Biochemist: The target is a rosid 3-hydroxyisobutyrate dehydrogenase, possibly just one domain of it: MKKYSDMGVSTKQTPFEVAEASDVVITMLPSSSHVLNVYNGPDGLLQGGDLLTPQLFIDSSTIDPQTSRKLAVSVSNCILKEKKENWENPVMLDAPVSGGVVAAEAGSLTFMVGGSEDVYLAAKSLLLSMGKNTIFCGGPGNGSVAKICNNLAMAISMLGLSEALALGQSLGITASTLTKIFNSSSARCWSRY

The starting design is a 63-residue minibinder: MKKKDSLKKKKIAIIFMTEDGIVIFNPKDDDGDPLSPKNFKKLKKLFNFGLELAAQLKADEDD

Here is the predicted structure of the unmutated complex.
Amino acid sequence: MKKYSDMGVSTKQTPFEVAEASDVVITMLPSSSHVLNVYNGPDGLLQGGDLLTPQLFIDSSTIDPQTSRKLAVSVSNCILKEKKENWENPVMLDAPVSGGVVAAEAGSLTFMVGGSEDVYLAAKSLLLSMGKNTIFCGGPGNGSVAKICNNLAMAISMLGLSEALALGQSLGITASTLTKIFNSSSARCWSRY
Amino acid sequence: MKKKDSLKKKKIAIIFMTEDGIVIFNPKDDDGDPLSPKNFKKLKKLFNFGLELAAQLKADEDD
Repeated sequence: MKKYSDMGVSTKQTPFEVAEASDVVITMLPSSSHVLNVYNGPDGLLQGGDLLTPQLFIDSSTIDPQTSRKLAVSVSNCILKEKKENWENPVMLDAPVSGGVVAAEAGSLTFMVGGSEDVYLAAKSLLLSMGKNTIFCGGPGNGSVAKICNNLAMAISMLGLSEALALGQSLGITASTLTKIFNSSSARCWSRY
Repeated sequence: MKKKDSLKKKKIAIIFMTEDGIVIFNPKDDDGDPLSPKNFKKLKKLFNFGLELAAQLKADEDD
């Protein structure tokens, strides 16, 4: 039963209508194409570009850095409907979070944030209300770069672990014994490289 | 000088995806107080929920 899939679902609200009612919009979508559609598609977040209400967009989706950078430019080219002190235009941060396995086990999320540093600092307390840590990664798209690099490192580590377990089992050591060894030495040290 | 630190009392919306389409959550219906203890708890829950949904849609179907 998917109780939460029905919670707050508004088939009558479009991204454009949400933007009209919001100062800050956070997106967490499964792919670059979903992000592009929600931002630039029909009734998208940026449809009111010359009179845009939100001052800040934070995309925490895991997408390619090129898409993050193009969206940041598109957002910054929009015009704020109502001037806000020290916000000359709407801005975007790419702020993906640390991997799901770590989040599920430790309950700690780290935002990897790309964009202008002054906007990151302005958003930091909001991000910390949703996660445990933030890391400023540099200009637009660099949060997405950091995320992809982190995913690659994890994938290679998982491949290495799988190969090591297969070798050990073929040579007569159980996976449980090898796992104890890795957790007490090798597997724990991999995050240090 | 932290003139861009002021996101207090800003209206926040979260957009994420389910199997049936996008879902929009407004943690407060225009009360504009995202910093109250009630709003912080609700915002964190919604963000974590959306993060889990996005991960499920992406990872398990077509790696």

How does it sit?

Structural biologist: Its first strand pairs with the target's backbone at Val24, Ile26 and Met28. A second strand lies near the target's N-terminal loop, and a helix sets Phe47 among hydrophobic target side chains. All structures and binding effects here are model predictions, which experiments might contradict.

Biochemist: The binder's Met1 has no steady target contact. With M1G, would binding suffer?

Structural biologist: No, predicted binding actually improves. Gly1 makes no steady contact either, so the contacts don't explain the gain. This becomes the best design so far.

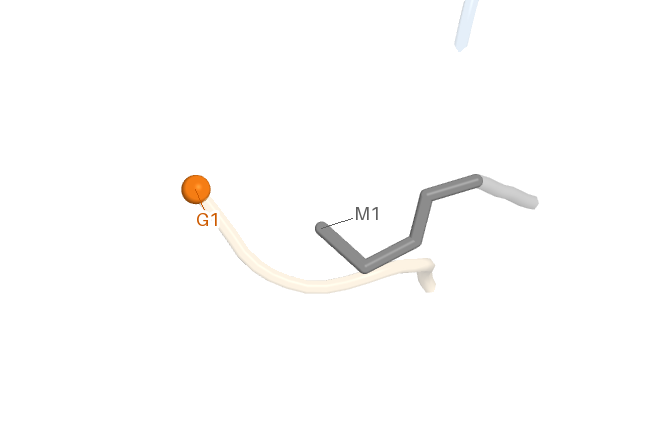
M1G, with no target residue close enough to draw; close-ups show old side chains in gray, new ones in orange and target residues in blue. Throughout, dashed lines are the polar contacts of just the one model drawn; the text counts only contacts that most of the models share.

Biochemist: Phe47 packs against the target's Ile26, Met28, Ser60, Val97, Leu109, Phe111 and Met130. Tell me what F47Y does to affinity.

Structural biologist: It lowers predicted affinity. Tyr47 hydrogen-bonds to Ser60 but loses Ile26 and Val97. The hydroxyl probably fits poorly in this largely nonpolar pocket.

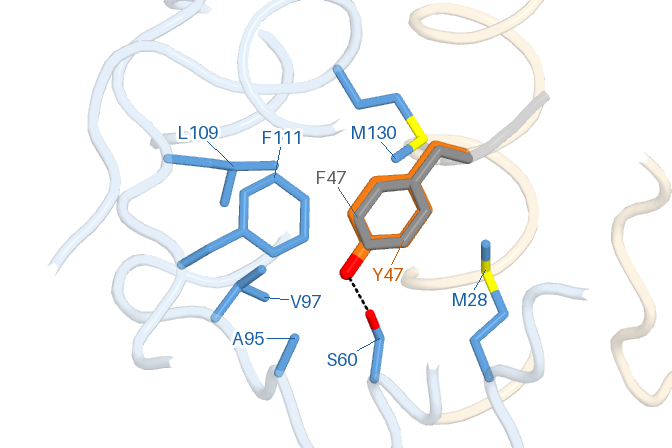
F47Y among target residues including Met28, Ser60 and Phe111.

Biochemist: Lys11 makes backbone hydrogen bonds to the target's Asp23 and Val24, and Ile14 packs against its Ile26. Does the K11T, I14E mutant bind less or more avidly than the best design so far?

Structural biologist: Far less avidly, in the prediction. The binder shifts, Thr11 has no steady contact, and Glu14 hydrogen-bonds to the target's Ser10. A charge at a hydrophobic position may upset the strand pairing, though either substitution could be responsible.

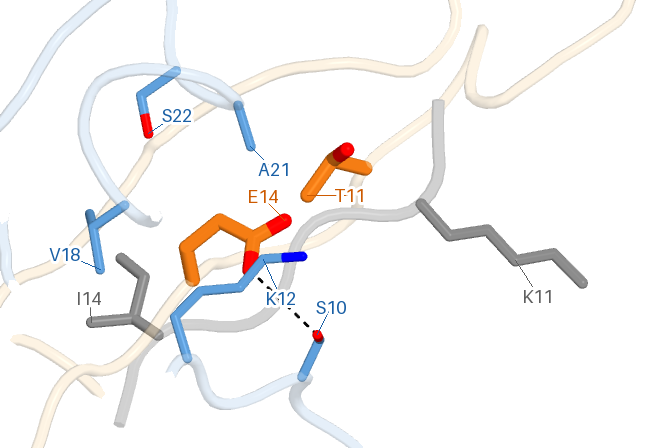
K11T and I14E, with target Ser10, Lys12 and Val18.

Biochemist: Lys10 touches the target's Asp23 and hydrogen-bonds to its Gln55. Would K10R hurt binding?

Structural biologist: No, computed binding holds about steady. Arg10 keeps both partners, though it sits near the target's like-charged Lys84. The two long cations seem interchangeable, and Lys10 stays.

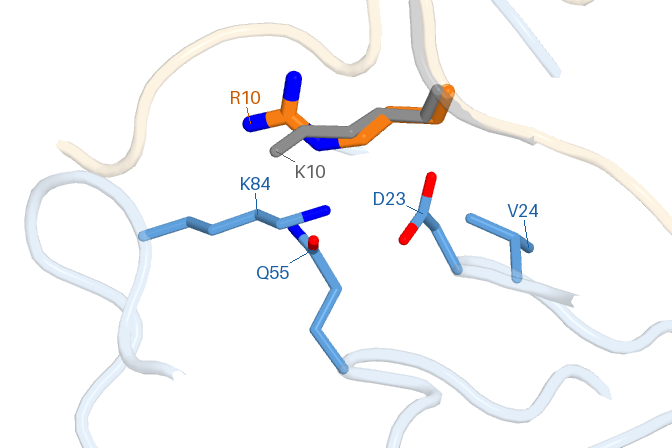
K10R beside target Asp23, Gln55 and Lys84.

Biochemist: Thr18 rests against the target's Tyr4. What does T18I do to affinity?

Structural biologist: Predicted affinity falls. Ile18 has no steady target contact, so the larger, nonpolar side chain apparently cannot sit as threonine does.

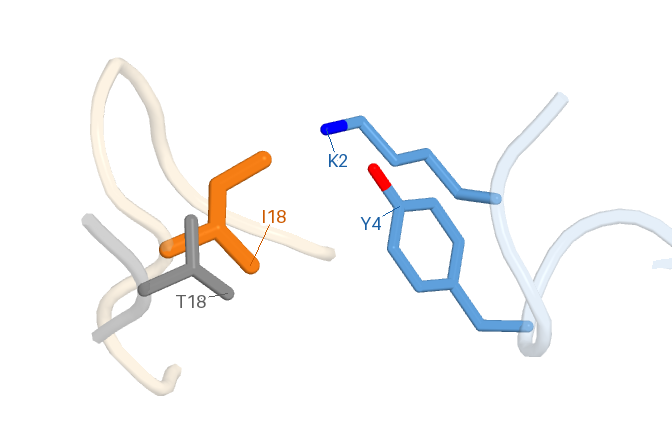
T18I with target Lys2 and Tyr4.

Biochemist: Leu7 nestles among the target's Val24, Ala122, Ala123 and Leu126. Is the L7Y mutant a less or more avid binder?

Structural biologist: Less avid, as modelled. Tyr7 trades Leu126 for Leu56, and the binder's Lys4 loses the target's Asn86, Trp87 and Asp118. The ring may suit this patch less well than leucine.

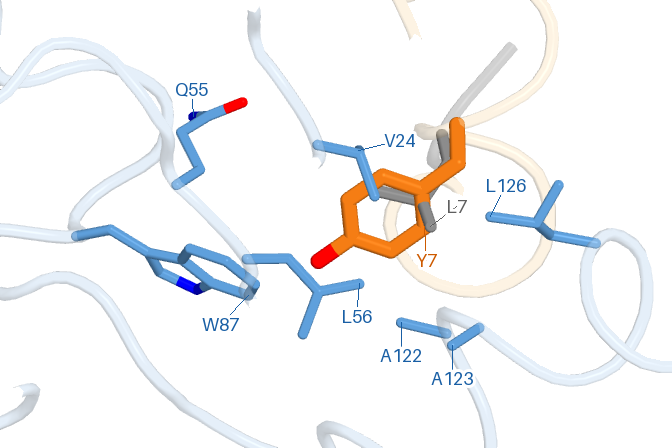
L7Y among target Val24, Leu56, Ala122 and Leu126.

Biochemist: Phe49 lies against the target's Lys3, Tyr4 and Met7. Would binding suffer with F49I?

Structural biologist: No, it is predicted to improve, and F49I is carried forward. Ile49 touches only Tyr4, while the binder's Ala54 gains the target's Pro30. Perhaps the smaller side chain lets the helix settle better.

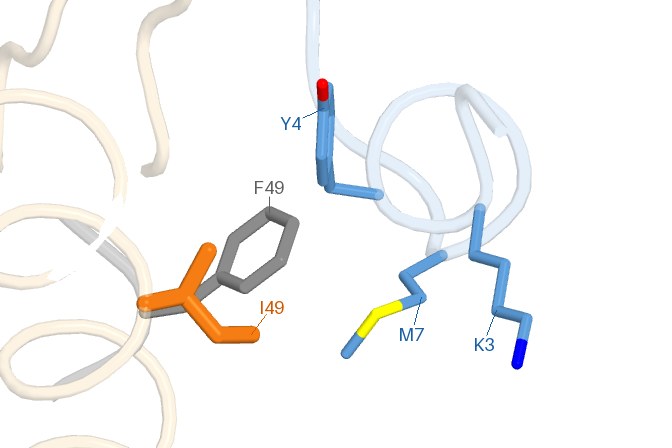
F49I beside target Lys3, Tyr4 and Met7.

Biochemist: Ile15 pairs with the target's backbone and packs against its Val25, Val38 and Leu45. Tell me how I15F affects affinity.

Structural biologist: It lowers computed affinity. Phe15 keeps the pairing and reaches the target's Pro15, Val18, Thr27 and Leu29, but loses Val25. The ring probably crowds a space that fits isoleucine.

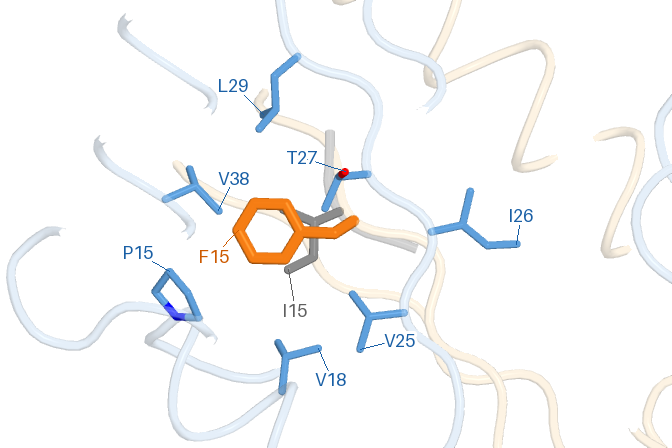
I15F among target residues including Pro15, Val25 and Val38.

Biochemist: Ser6 only grazes the target's Ala122. Does the S6W mutant bind less or more avidly?

Structural biologist: About equally, by prediction, so Ser6 stays. Trp6 lies against the target's Val24, Gln55, Leu56, Trp87 and Ala122, but the binder's Lys4 loses its hold around Trp87. Gain and loss may cancel.

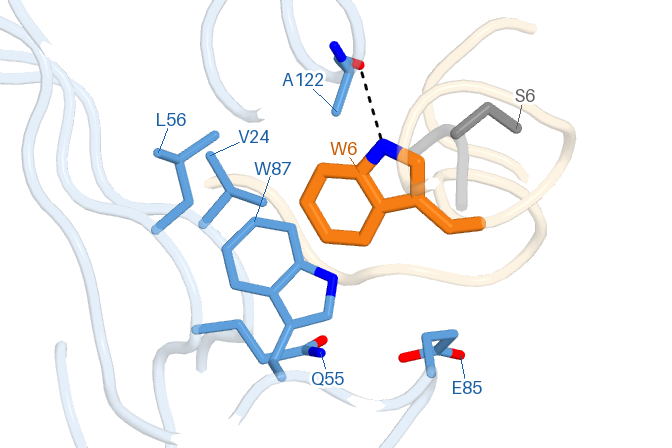
S6W with target Val24, Leu56, Trp87 and Ala122.

Biochemist: Lys10 hydrogen-bonds to the target's Gln55, and Ile12 packs against its Ile26 and Leu126. Would K10M with I12Y impair binding?

Structural biologist: Yes, modelled binding suffers. Met10 stays by Gln55 without the hydrogen bond, and Tyr12 swaps Ile26 for the target's Val24. Either loss could matter.

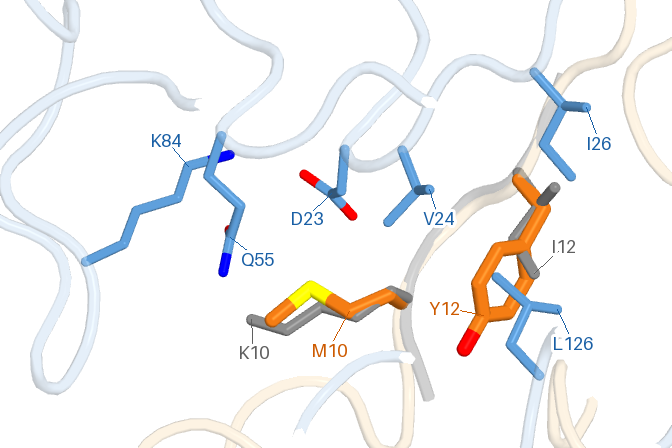
K10M and I12Y near target Val24, Ile26 and Gln55.

Biochemist: Phe16 brushes the target's Met28 and Leu29. Ile24 pairs with the backbone of its Ser10 and touches its Gln13 and Val18. What do F16D and I24T do to affinity?

Structural biologist: Together they lower predicted affinity. Asp16 hydrogen-bonds to the target's Tyr4, while Thr24 still bonds to Ser10 but loses Gln13. Making both strands more polar may cost packing, including within the binder.

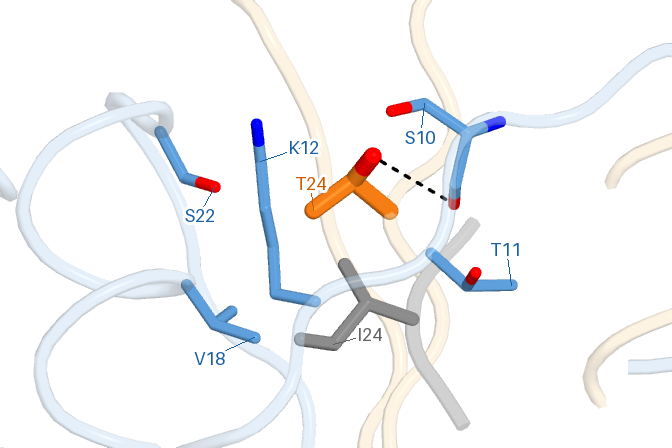
I24T with target Ser10, Lys12 and Val18.

Biochemist: Lys11 holds the target's Asp23 and Val24 through its backbone, and Ile24 lies by the target's Ser10, Gln13 and Val18. Does the K11W, I24V mutant bind less or more avidly?

Structural biologist: More avidly, according to the model, and both substitutions are kept. The backbone bonds persist, Trp11 adds packing against Asp23, and Val24 of the binder adds packing against Ser10. A snugger fit at either site could explain it.

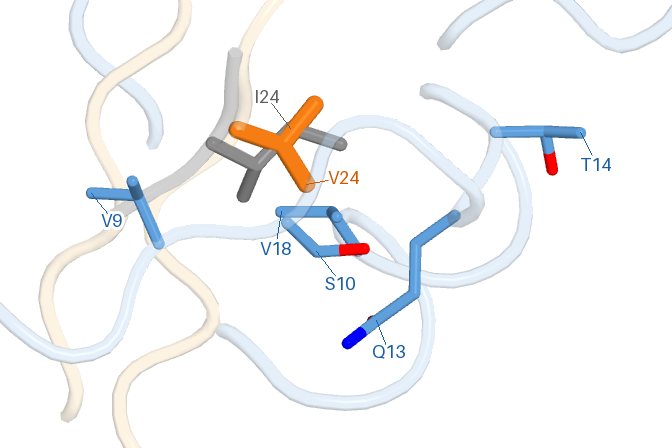
I24V with target Ser10, Gln13 and Val18.

Biochemist: Ile14 touches the target's Ile26. Glu52 forms a salt bridge with its Lys3 and contacts its Val101. Would binding suffer with I14H and E52R?

Structural biologist: Yes, predicted binding suffers greatly. His14 still meets Ile26, but Arg52 loses the salt bridge and hardly reaches Val101. Both the charge reversal and the more polar strand residue are plausible causes.

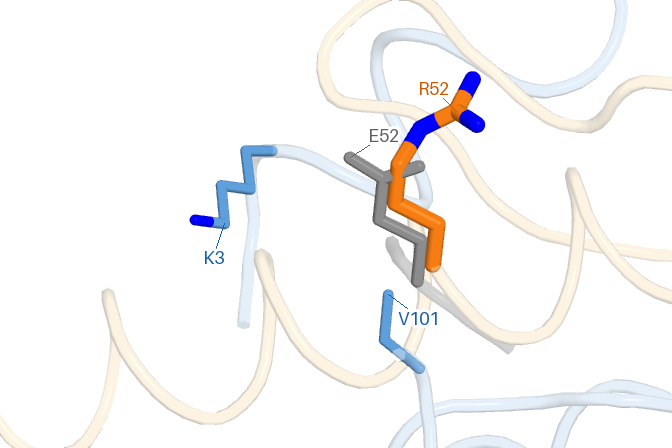
E52R with target Lys3 and Val101.

Biochemist: Lys44 leans on the target's Met130, and Leu46 on its Met7 and Val9. Tell me what K44R with L46A does to affinity.

Structural biologist: The pair lowers computed affinity. Arg44 keeps Met130 and adds the target's Gly107, while Ala46 loses Val9 and scarcely reaches Met7. Lost hydrophobic packing may contribute, but this mutant cannot separate the two effects.

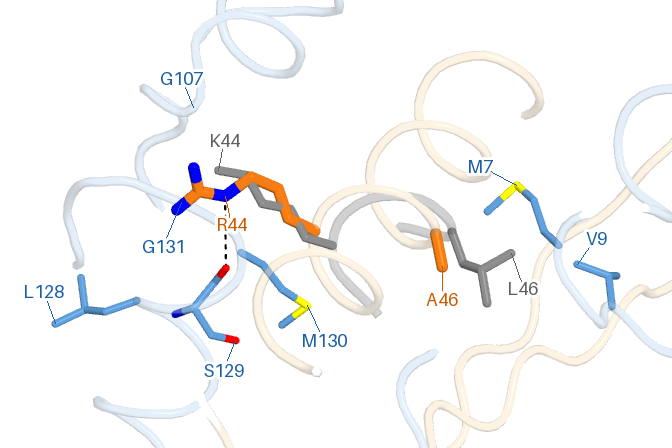
K44R and L46A near target Met7, Val9 and Met130.

Biochemist: Trp11 packs against the target's Asp23, and Lys58 just skims its Pro30. Does the W11K, K58A mutant bind less or more avidly?

Structural biologist: Less avidly, as predicted by the model. Lys11 keeps the backbone bonds but loses the packing, while Ala58 settles against Pro30. That fits a useful role for tryptophan, though K58A could also be the cause.

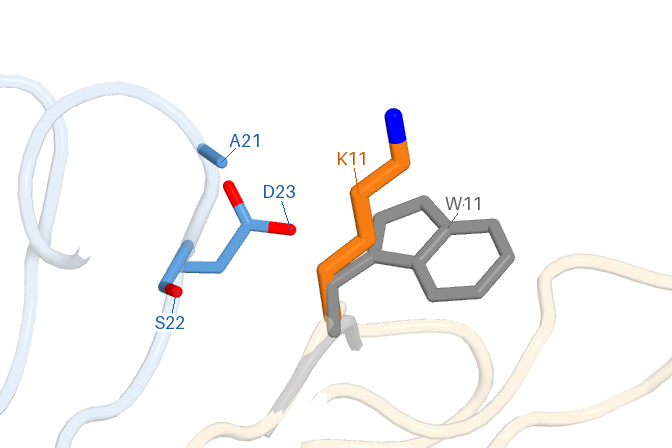
W11K beside target Ala21, Ser22 and Asp23.

Biochemist: Back to Lys44, which rests on the target's Met130. Would K44R alone hurt binding?

Structural biologist: Yes, predicted binding suffers. Arg44 still touches Met130, so its own contacts offer no explanation, though the binder loses some packing on the target's Tyr4 and Val9. The earlier decline therefore cannot simply be blamed on L46A.

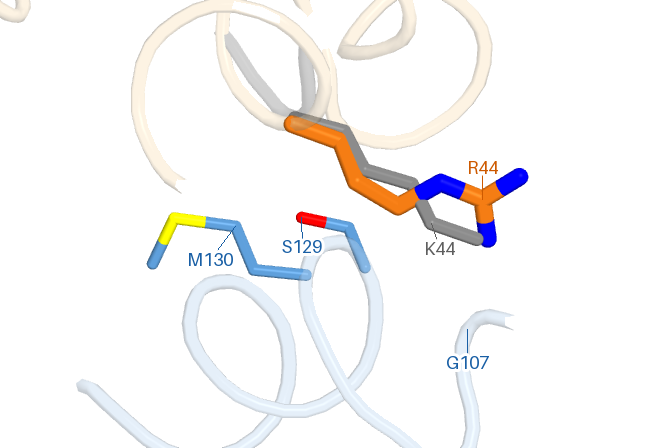
K44R with target Gly107, Ser129 and Met130.

Biochemist: Which design is best overall?

Structural biologist: The one carrying M1G, K11W, I24V and F49I. It is predicted to bind far better than the start, with a confidently modelled interface: GKKKDSLKKKWIAIIFMTEDGIVVFNPKDDDGDPLSPKNFKKLKKLFNIGLELAAQLKADEDD

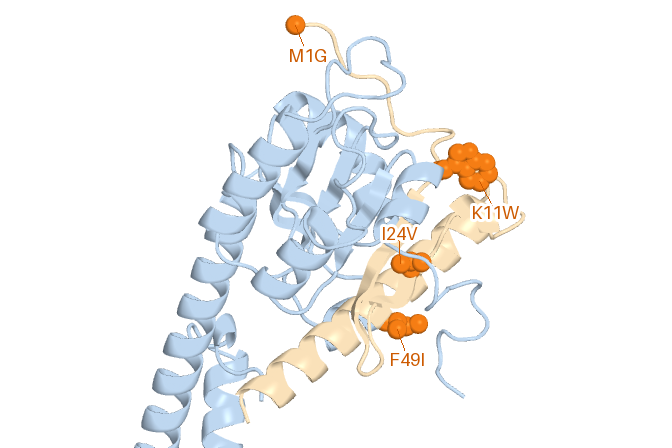
The final complex, with the target pale blue, the binder pale orange and side chains that differ from the start as orange spheres.

Biochemist: What does this target want from a binder?

Structural biologist: The predictions favor a strand paired along the target's Asp23 to Met28, with isoleucines at binder positions 12, 14 and 15. They favor Phe47 in the hydrophobic pocket, Leu7 by the target's Ala122, and Thr18 and the compact Ile49 against its Tyr4. Position 10 takes lysine or arginine, while position 44 prefers lysine. Trp11 with Val24 is favored as a pair, and Gly1 for reasons the contacts don't reveal.

They disfavor aromatic rings at 7 and 15 and a hydroxyl on the ring at 47. More tentatively, since the evidence comes from paired substitutions, they favor keeping Leu46 and the Glu52 salt bridge, and avoiding polar residues at 14, 16 and 24.